# Fitting a helical minibinder to a Bacteroidales ferritin

The site on this Bacteroidales ferritin posed a problem of mixed chemistry: its helices presented aliphatic and aromatic side chains alongside glutamates, lysines and arginines. Covering nonpolar surface is generally favorable, but stripping water from a charge is costly unless that charge finds a partner.

Target sequence: MDKRIEYAMNTLINTEIWSTNLYLSLQVYFEGQQLPILASWLSAQAQDNMGKVYQMMNRIYHEGGAVTIHEIRRDIRQWPTPLAALNTLLEHEQYISRQISELHVLCQNTDSSIHSFIKGLYTKRIYVSTVFMELLRILAMEYERRLPCFI

Starting binder, 65 residues: MSSKEKIEKAIEKLAKKLAKEKVQFDIFENGEPTESFDELYEKEYKKIKELLKEFVEELEKYEKK

Predicted structure:
Amino acid sequence: MDKRIEYAMNTLINTEIWSTNLYLSLQVYFEGQQLPILASWLSAQAQDNMGKVYQMMNRIYHEGGAVTIHEIRRDIRQWPTPLAALNTLLEHEQYISRQISELHVLCQNTDSSIHSFIKGLYTKRIYVSTVFMELLRILAMEYERRLPCFI
Amino acid sequence: MSSKEKIEKAIEKLAKKLAKEKVQFDIFENGEPTESFDELYEKEYKKIKELLKEFVEELEKYEKK
Repeated sequence: MDKRIEYAMNTLINTEIWSTNLYLSLQVYFEGQQLPILASWLSAQAQDNMGKVYQMMNRIYHEGGAVTIHEIRRDIRQWPTPLAALNTLLEHEQYISRQISELHVLCQNTDSSIHSFIKGLYTKRIYVSTVFMELLRILAMEYERRLPCFI
Repeated sequence: MSSKEKIEKAIEKLAKKLAKEKVQFDIFENGEPTESFDELYEKEYKKIKELLKEFVEELEKYEKK
């Protein structure tokens, strides 16, 4: 297995596991705030993230590489409002999109199937980022209508 | 344009964009579909539009507390 591909896939595996941990934390938070539609959607995304992890692990294994699972430090967050939690999600997605983009460049002159896979991960992250960026913008329009700001 | 009309237009615009991208990606990944692009697009558009409406409604109820 090309060492650059092995490195990129192991980095992505650990990134997706870390992201899944945040999604579960947000799911728990939204359930506790009685926002079950958002919580259910995050649960589905967490499951999809782990599906991608297993696909990457399986590919490394079948191509003769080694999977490395890193320690994930617990990041238990408490949010003062659902809007703060959504902002955390958006920042998280933007950070990961940049990380995936960098790994895509690193693998630029390698196997075309890895390019397609990384593009798929990037496309999903942009999809999620777009949903919540626009959702926050929509809610900001509603908030300004109800609570005028003099600052 | 009213705040409610702005929100409805934003949801529709976003749902159209996301549905198109989703169907294009699925065709790219899975190859030739049995349904037409328009049939797949319409299904995704309705699904995404409903989801976005539910997100907005859920959060609006929370804000009114």

All structures and binding effects described here were predicted by computation, and none was measured. Each variant was made from the best design so far, the parent, and compared with it.

## Variant 1: p.Val56Ala + p.Glu63Val

In predicted binding, these replacements made the binder inferior to the parent. Ala56, like the valine, only grazed the target near Leu135. Glu63 had brushed target Leu83, Tyr143 and Arg146, whereas Val63 found no lasting partner. Binder Leu59 also lost target Leu35.

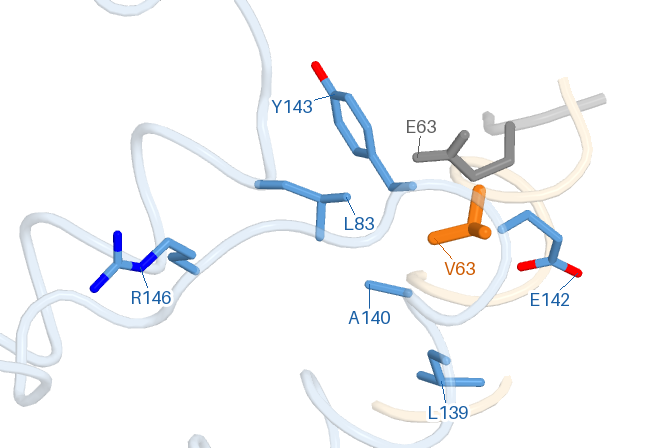
The p.Glu63Val replacement, old side chain gray and new orange, with target residues including Leu139, Glu142, Tyr143 and Arg146 in blue. Only one of the repeated predictions is pictured each time, with dashes for its possible hydrogen bonds; the text follows the consensus of the predictions, so the two can differ.

## Variant 2: p.Ile7Leu + p.Tyr62Glu

Predicted binding after this pair was greatly reduced. Ile7 had rested against target Ile138 and Glu142, while Tyr62 had hydrogen-bonded to target Gln33 and covered Leu35 and Pro82. Glutamate probably suited that nonpolar patch poorly, but the variant could not be placed reliably.

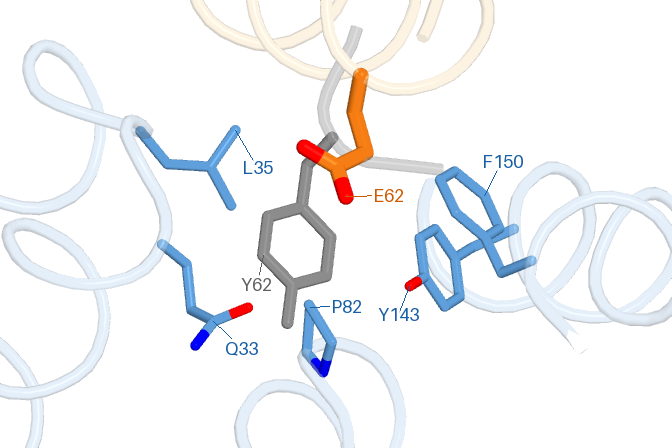
The p.Tyr62Glu replacement beside target Gln33, Leu35 and Pro82.

## Variant 3: p.Ser3Asp + p.Ile48Trp + p.Leu52Met + p.Glu60Tyr

Swapping in these residues was expected to leave a weaker binder. Asp3 traded serine's hydrogen bond to target Glu142 for a like-charge encounter, although it formed a salt bridge with target Arg145. Trp48, Met52 and Tyr60 settled against target Val131, Leu135 and Glu142, respectively. These apparent gains left the loss largely unexplained.

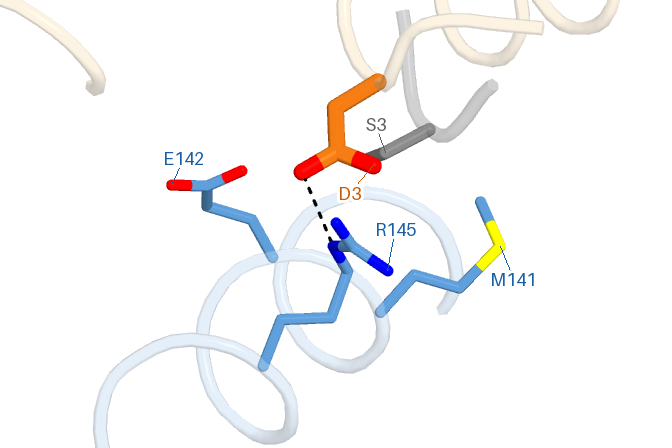
The p.Ser3Asp replacement with target Met141, Glu142 and Arg145.

## Variant 4: p.Leu18Ile + p.Glu54Gly + p.Leu59Asn + p.Glu60Leu

These replacements yielded a much looser binder in the prediction, with no dependable binding geometry. Leu59 had nestled among target Leu35, Leu38, Leu86, Leu135 and Leu139, whose side chains could not satisfy asparagine's amide. Glycine may also have destabilized the second helix where Glu54 had met target Ile37.

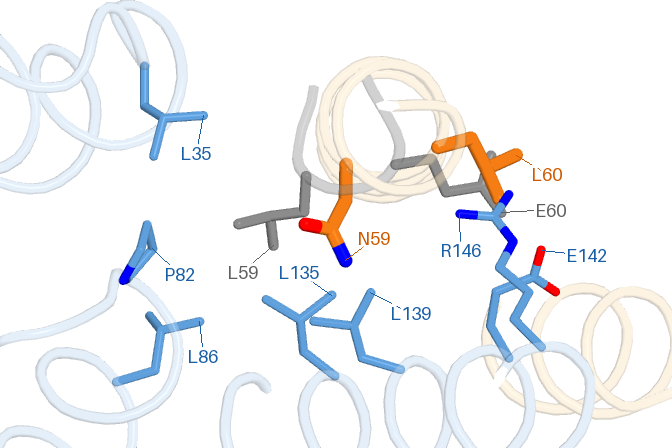
The p.Leu59Asn + p.Glu60Leu pair, laid onto the parent's pose, near target Leu35, Leu86, Leu139 and Glu142.

## Variant 5: p.Phe25Tyr + p.Phe28His + p.Ile48Tyr + p.Tyr62Asn

In modelled binding, this set fell below the parent. Binder Phe25 and Phe28, near target Gly120 and Ser116, became more polar, and position 62 lost the ring that had covered target Leu35 and Pro82. The new contacts remained uncertain.

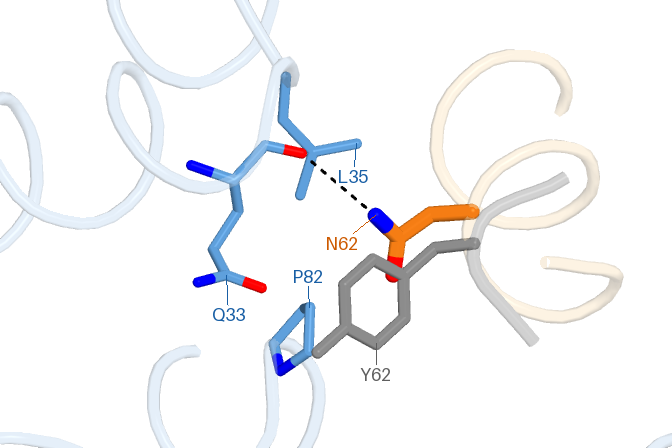
The p.Tyr62Asn replacement with target Gln33, Leu35 and Pro82.

## Variant 6: p.Glu58Met + p.Lys64Gln

Computed binding after these replacements was reduced, and the binder shifted. Glu58 had hydrogen-bonded to the backbone of target Ile37 and Leu38; Met58 lay against target Leu35 and Pro82 without those bonds. Gln64 removed a like-charge pairing with target Arg146, but gave up the contact too.

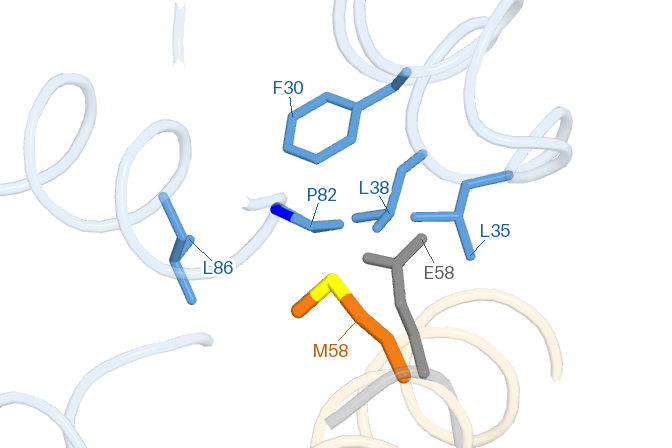
The p.Glu58Met replacement, with the parent laid onto the new pose, near target Leu35, Leu38 and Pro82.

## Variant 7: p.Ile7His + p.Lys17Gln + p.Leu51Lys + p.Tyr62Met

Introducing these residues was predicted to leave a far weaker binder, whose placement was unclear. Polar groups replaced the hydrocarbons of Ile7 and Leu51, which had touched target Ile138 and Trp41, and Met62 lacked the hydroxyl for target Gln33. Any of these could have contributed.

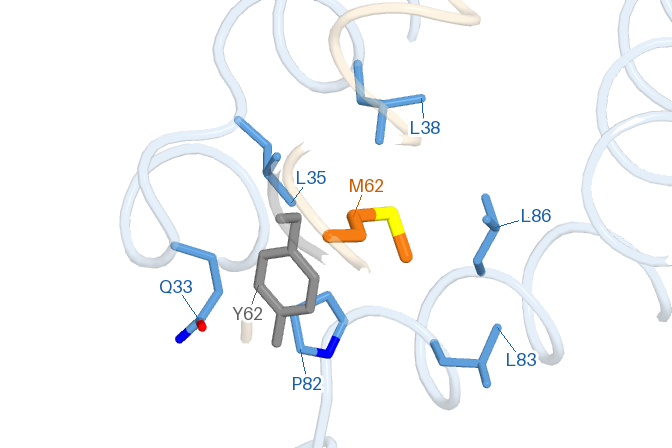
The p.Tyr62Met replacement among target Gln33, Leu35, Pro82 and Leu86.

## Variant 8: p.Phe25Ile + p.Val56Ala + p.Glu63Val

This combination yielded looser predicted binding. Phe25 had lain over target Gly120, whereas Ile25 reached target Thr123, Lys124 and Tyr127. Val63 now met target Glu142, Tyr143 and Arg146. However, binder Ser3 lost its hydrogen bond to target Glu142 and binder Ala10 left target Ile138, perhaps offsetting those gains.

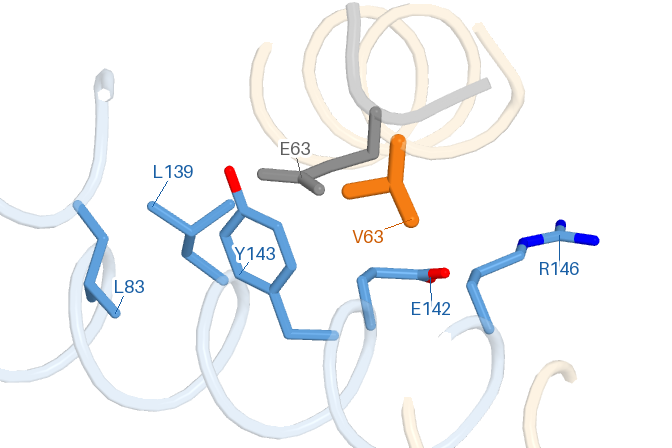
The p.Glu63Val replacement beside target Glu142, Tyr143 and Arg146.

## Variant 9: p.Leu51Trp + p.Tyr62Ser

In expected binding, this pair was far inferior to the parent, and no trustworthy arrangement emerged. Tryptophan may have crowded target Trp41 where leucine had fitted, while serine was probably too short to reproduce tyrosine's contacts.

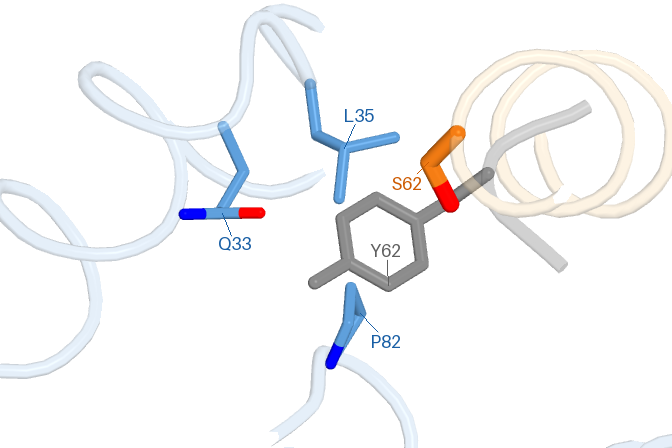
The p.Tyr62Ser replacement near target Gln33, Leu35 and Pro82.

## Variant 10: p.Phe25Asp + p.Glu58Asp + p.Leu59Val + p.Glu63Asp

Predicted binding after these replacements dropped sharply. Asp25 put a charge where a ring had covered target Gly120, and Asp58 and Val59 shortened the side chains facing target Leu35 and Leu38. Without a reliable complex, lost reach was only a plausible explanation.

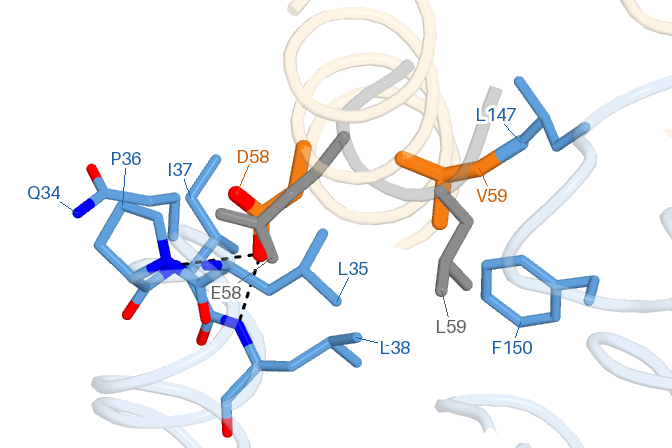
The p.Glu58Asp + p.Leu59Val pair with target Leu35, Pro36, Ile37 and Leu38.

## Variant 11: p.Glu21Ile + p.Phe25Ile + p.Phe55Ile

Swapping in these isoleucines was predicted to leave a stronger binder, which became the parent. Glu21 had lacked a stable partner, but Ile21 met target Tyr127, as did Ile25, which also reached target Thr123 and Lys124. Ile55 kept target Leu38 and Leu135 while giving up Ile37 and Trp41. Surrounding the target tyrosine with hydrocarbon plausibly helped, although no replacement was tested alone.

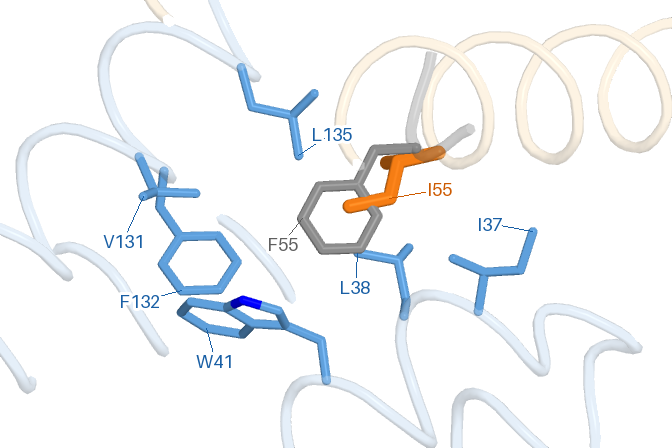
The p.Phe55Ile replacement among target Ile37, Leu38, Trp41 and Leu135.

## Variant 12: p.Ser3Ala + p.Leu59Glu + p.Tyr62Glu

Applied to the new parent, this set yielded looser computed binding and a shifted pose. Ala3 leaned on target Arg145. Glu59 abandoned the target's leucine cluster to hydrogen-bond with its Tyr143, and Glu62 kept none of tyrosine's contacts. The cost of burying carboxylates may have driven the movement.

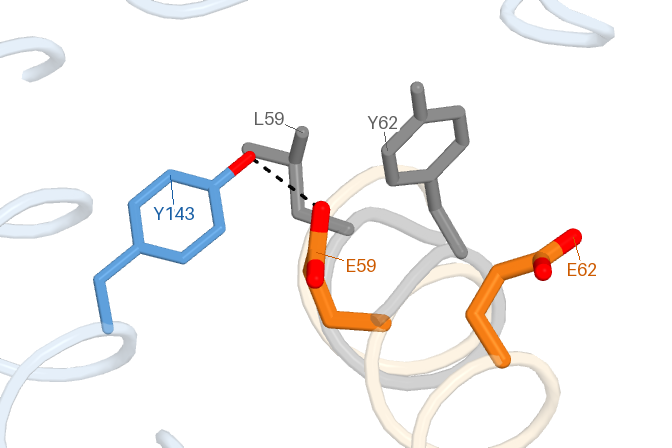
The p.Leu59Glu + p.Tyr62Glu pair and target Tyr143, with the parent laid onto the new pose.

## Variant 13: p.Leu59Ser + p.Glu63Lys

In predicted affinity, this pair made the binder far inferior to the parent. Ser59 gained a backbone hydrogen bond to target Arg146 but lost target Leu35, Leu38 and Leu139, apparently a poor exchange. Lys63 lacked even glutamate's faint contact with target Tyr143 and Arg146.

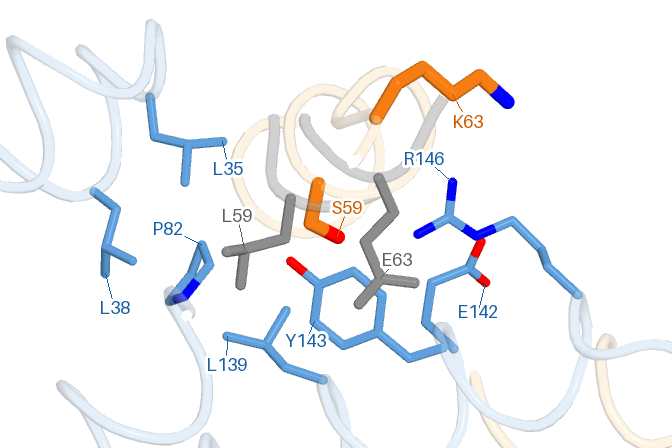
The p.Leu59Ser + p.Glu63Lys pair near target Leu35, Leu38, Leu139 and Arg146.

## Variant 14: p.Ala10Gly + p.Ile25Met + p.Glu63Leu

Modelled binding after these replacements was reduced. Met25 kept isoleucine's partners and Leu63 engaged target Arg146, but Gly10 lost target Ile138 and binder Tyr62 lost target Leu35. Removing alanine's methyl group may have cost both packing and helix stability.

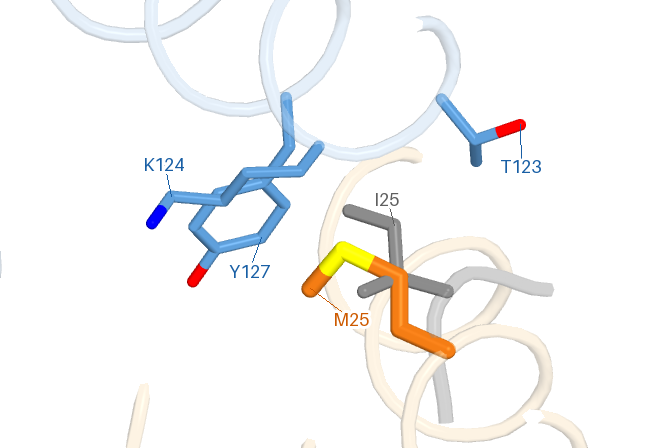
The p.Ile25Met replacement with target Thr123, Lys124 and Tyr127.

## Variant 15: p.Ile7Leu + p.Ile25His

Introducing this pair was expected to leave a weaker binder. Leu7 retained target Ile138 but not Glu142. His25 touched target Gly120 and Thr123, losing Lys124 and Tyr127, and binder Lys22 also left that tyrosine. Uncovering its ring possibly contributed.

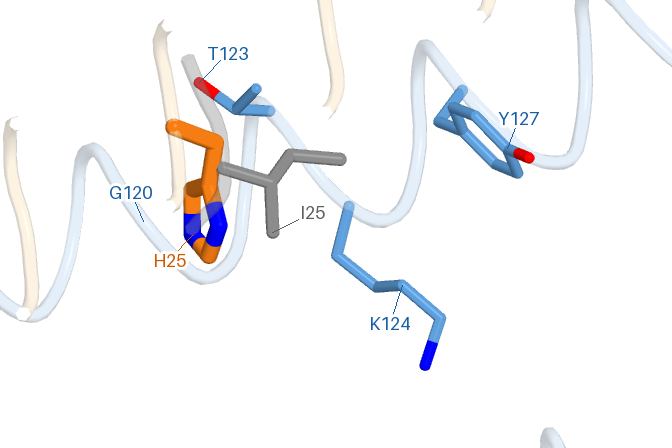
The p.Ile25His replacement beside target Gly120, Thr123, Lys124 and Tyr127.

## Variant 16: p.Leu14Ala + p.Glu63Val

These replacements yielded tighter predicted binding and were carried forward. Ala14 still touched target Glu134, which gained a salt bridge with binder Lys17, perhaps because alanine left more room. Val63 turned a marginal contact into packing against target Leu139, Glu142 and Tyr143. The same valine had appeared in unsuccessful variants 1 and 8, so any benefit seemed to depend on context.

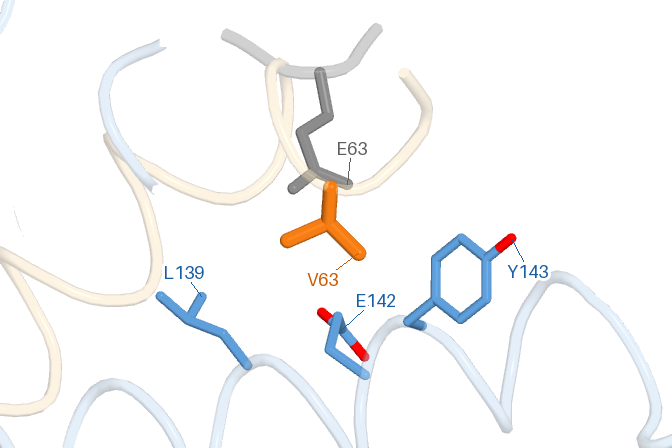
The p.Glu63Val replacement, with the parent laid onto the new pose, beside target Leu139, Glu142 and Tyr143.

## Variant 17: p.Lys17Glu + p.Lys22Ile + p.Glu58Asp + p.Lys61Arg

In computed binding, this set fell far below the parent. Charge reversal at binder position 17 removed the salt bridge to target Glu134, Ile22 lost target Tyr127, and Arg61 lost lysine's hydrogen bond to the backbone of target Gln34. Asp58 preserved glutamate's contacts, suggesting that the damage lay elsewhere.

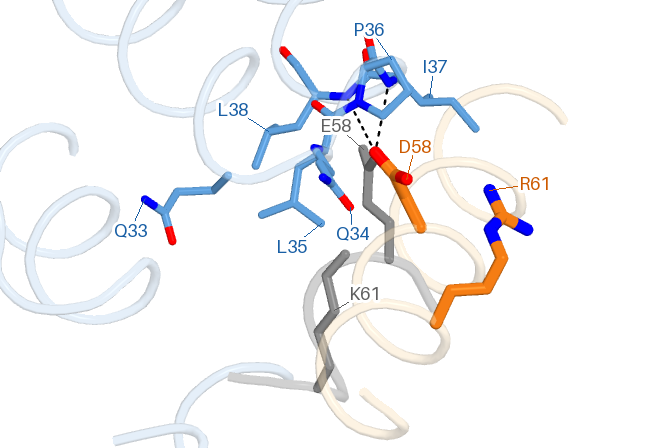
The p.Glu58Asp + p.Lys61Arg pair with target Gln34, Leu35, Ile37 and Leu38.

## Variant 18: p.Gln24Lys + p.Ile48Ser + p.Val56Ala + p.Leu59Phe

Predicted binding after these replacements was improved, and all were kept. Leu59 had contacted target Leu35, Leu86 and Leu139; Phe59 gave up Leu86 but added target Leu38, Leu135 and Ile138. Ala56 eased away from target Ile138, possibly making room for the ring. Lys24 merely brushed target Thr123 and Ser48 lost target Tyr127, so better filling of the leucine cluster was a likely, though unproven, explanation.

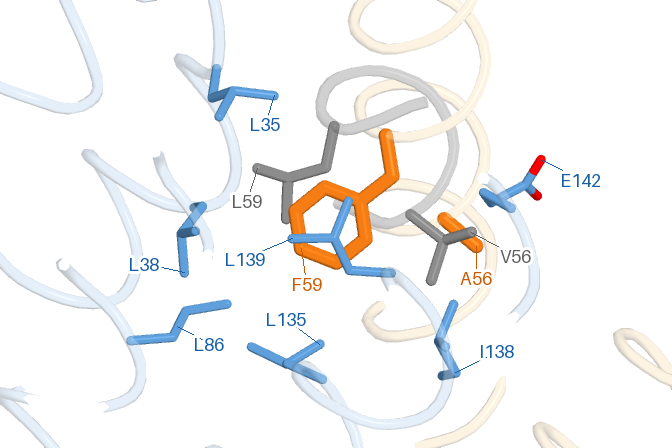
The p.Leu59Phe + p.Val56Ala pair among target Leu35, Leu38, Leu135, Ile138 and Leu139.

## The resulting design

Variant 18 was the best overall, with predicted binding far better than at the start. It carried p.Leu14Ala + p.Glu21Ile + p.Gln24Lys + p.Phe25Ile + p.Ile48Ser + p.Phe55Ile + p.Val56Ala + p.Leu59Phe + p.Glu63Val.

Final sequence: MSSKEKIEKAIEKAAKKLAKIKVKIDIFENGEPTESFDELYEKEYKKSKELLKEIAEEFEKYVKK

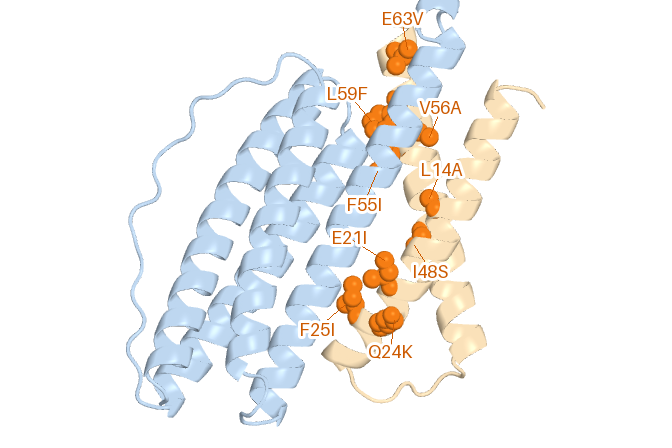
The whole final complex, target pale blue and binder pale orange, with side chains that differ from the start as orange spheres.

## What this target asked of a binder

Because replacements always came in groups, preferences at single positions remained inferences. On the binder's first helix, the predictions favored isoleucines at 21 and 25, together with Lys22, around target Tyr127. They also favored a small Ala14 and a positive Lys17 at target Glu134, with Ile7 and Ala10 retained beside target Met141.

On the second helix, they favored a large hydrophobic residue at 59 for the target's leucine cluster, at best phenylalanine accompanied by Ile55, Ala56 and Val63. Binder Glu58 supplied a carboxylate for the backbone of target Ile37 and Leu38, and binder Tyr62 a ring for target Pro82.

The predictions argued against combinations that put a smaller or polar residue at binder position 59, replaced Ile7, Glu58 or Tyr62, reversed the charge at 17, made position 25 polar, or introduced glycine into a helix.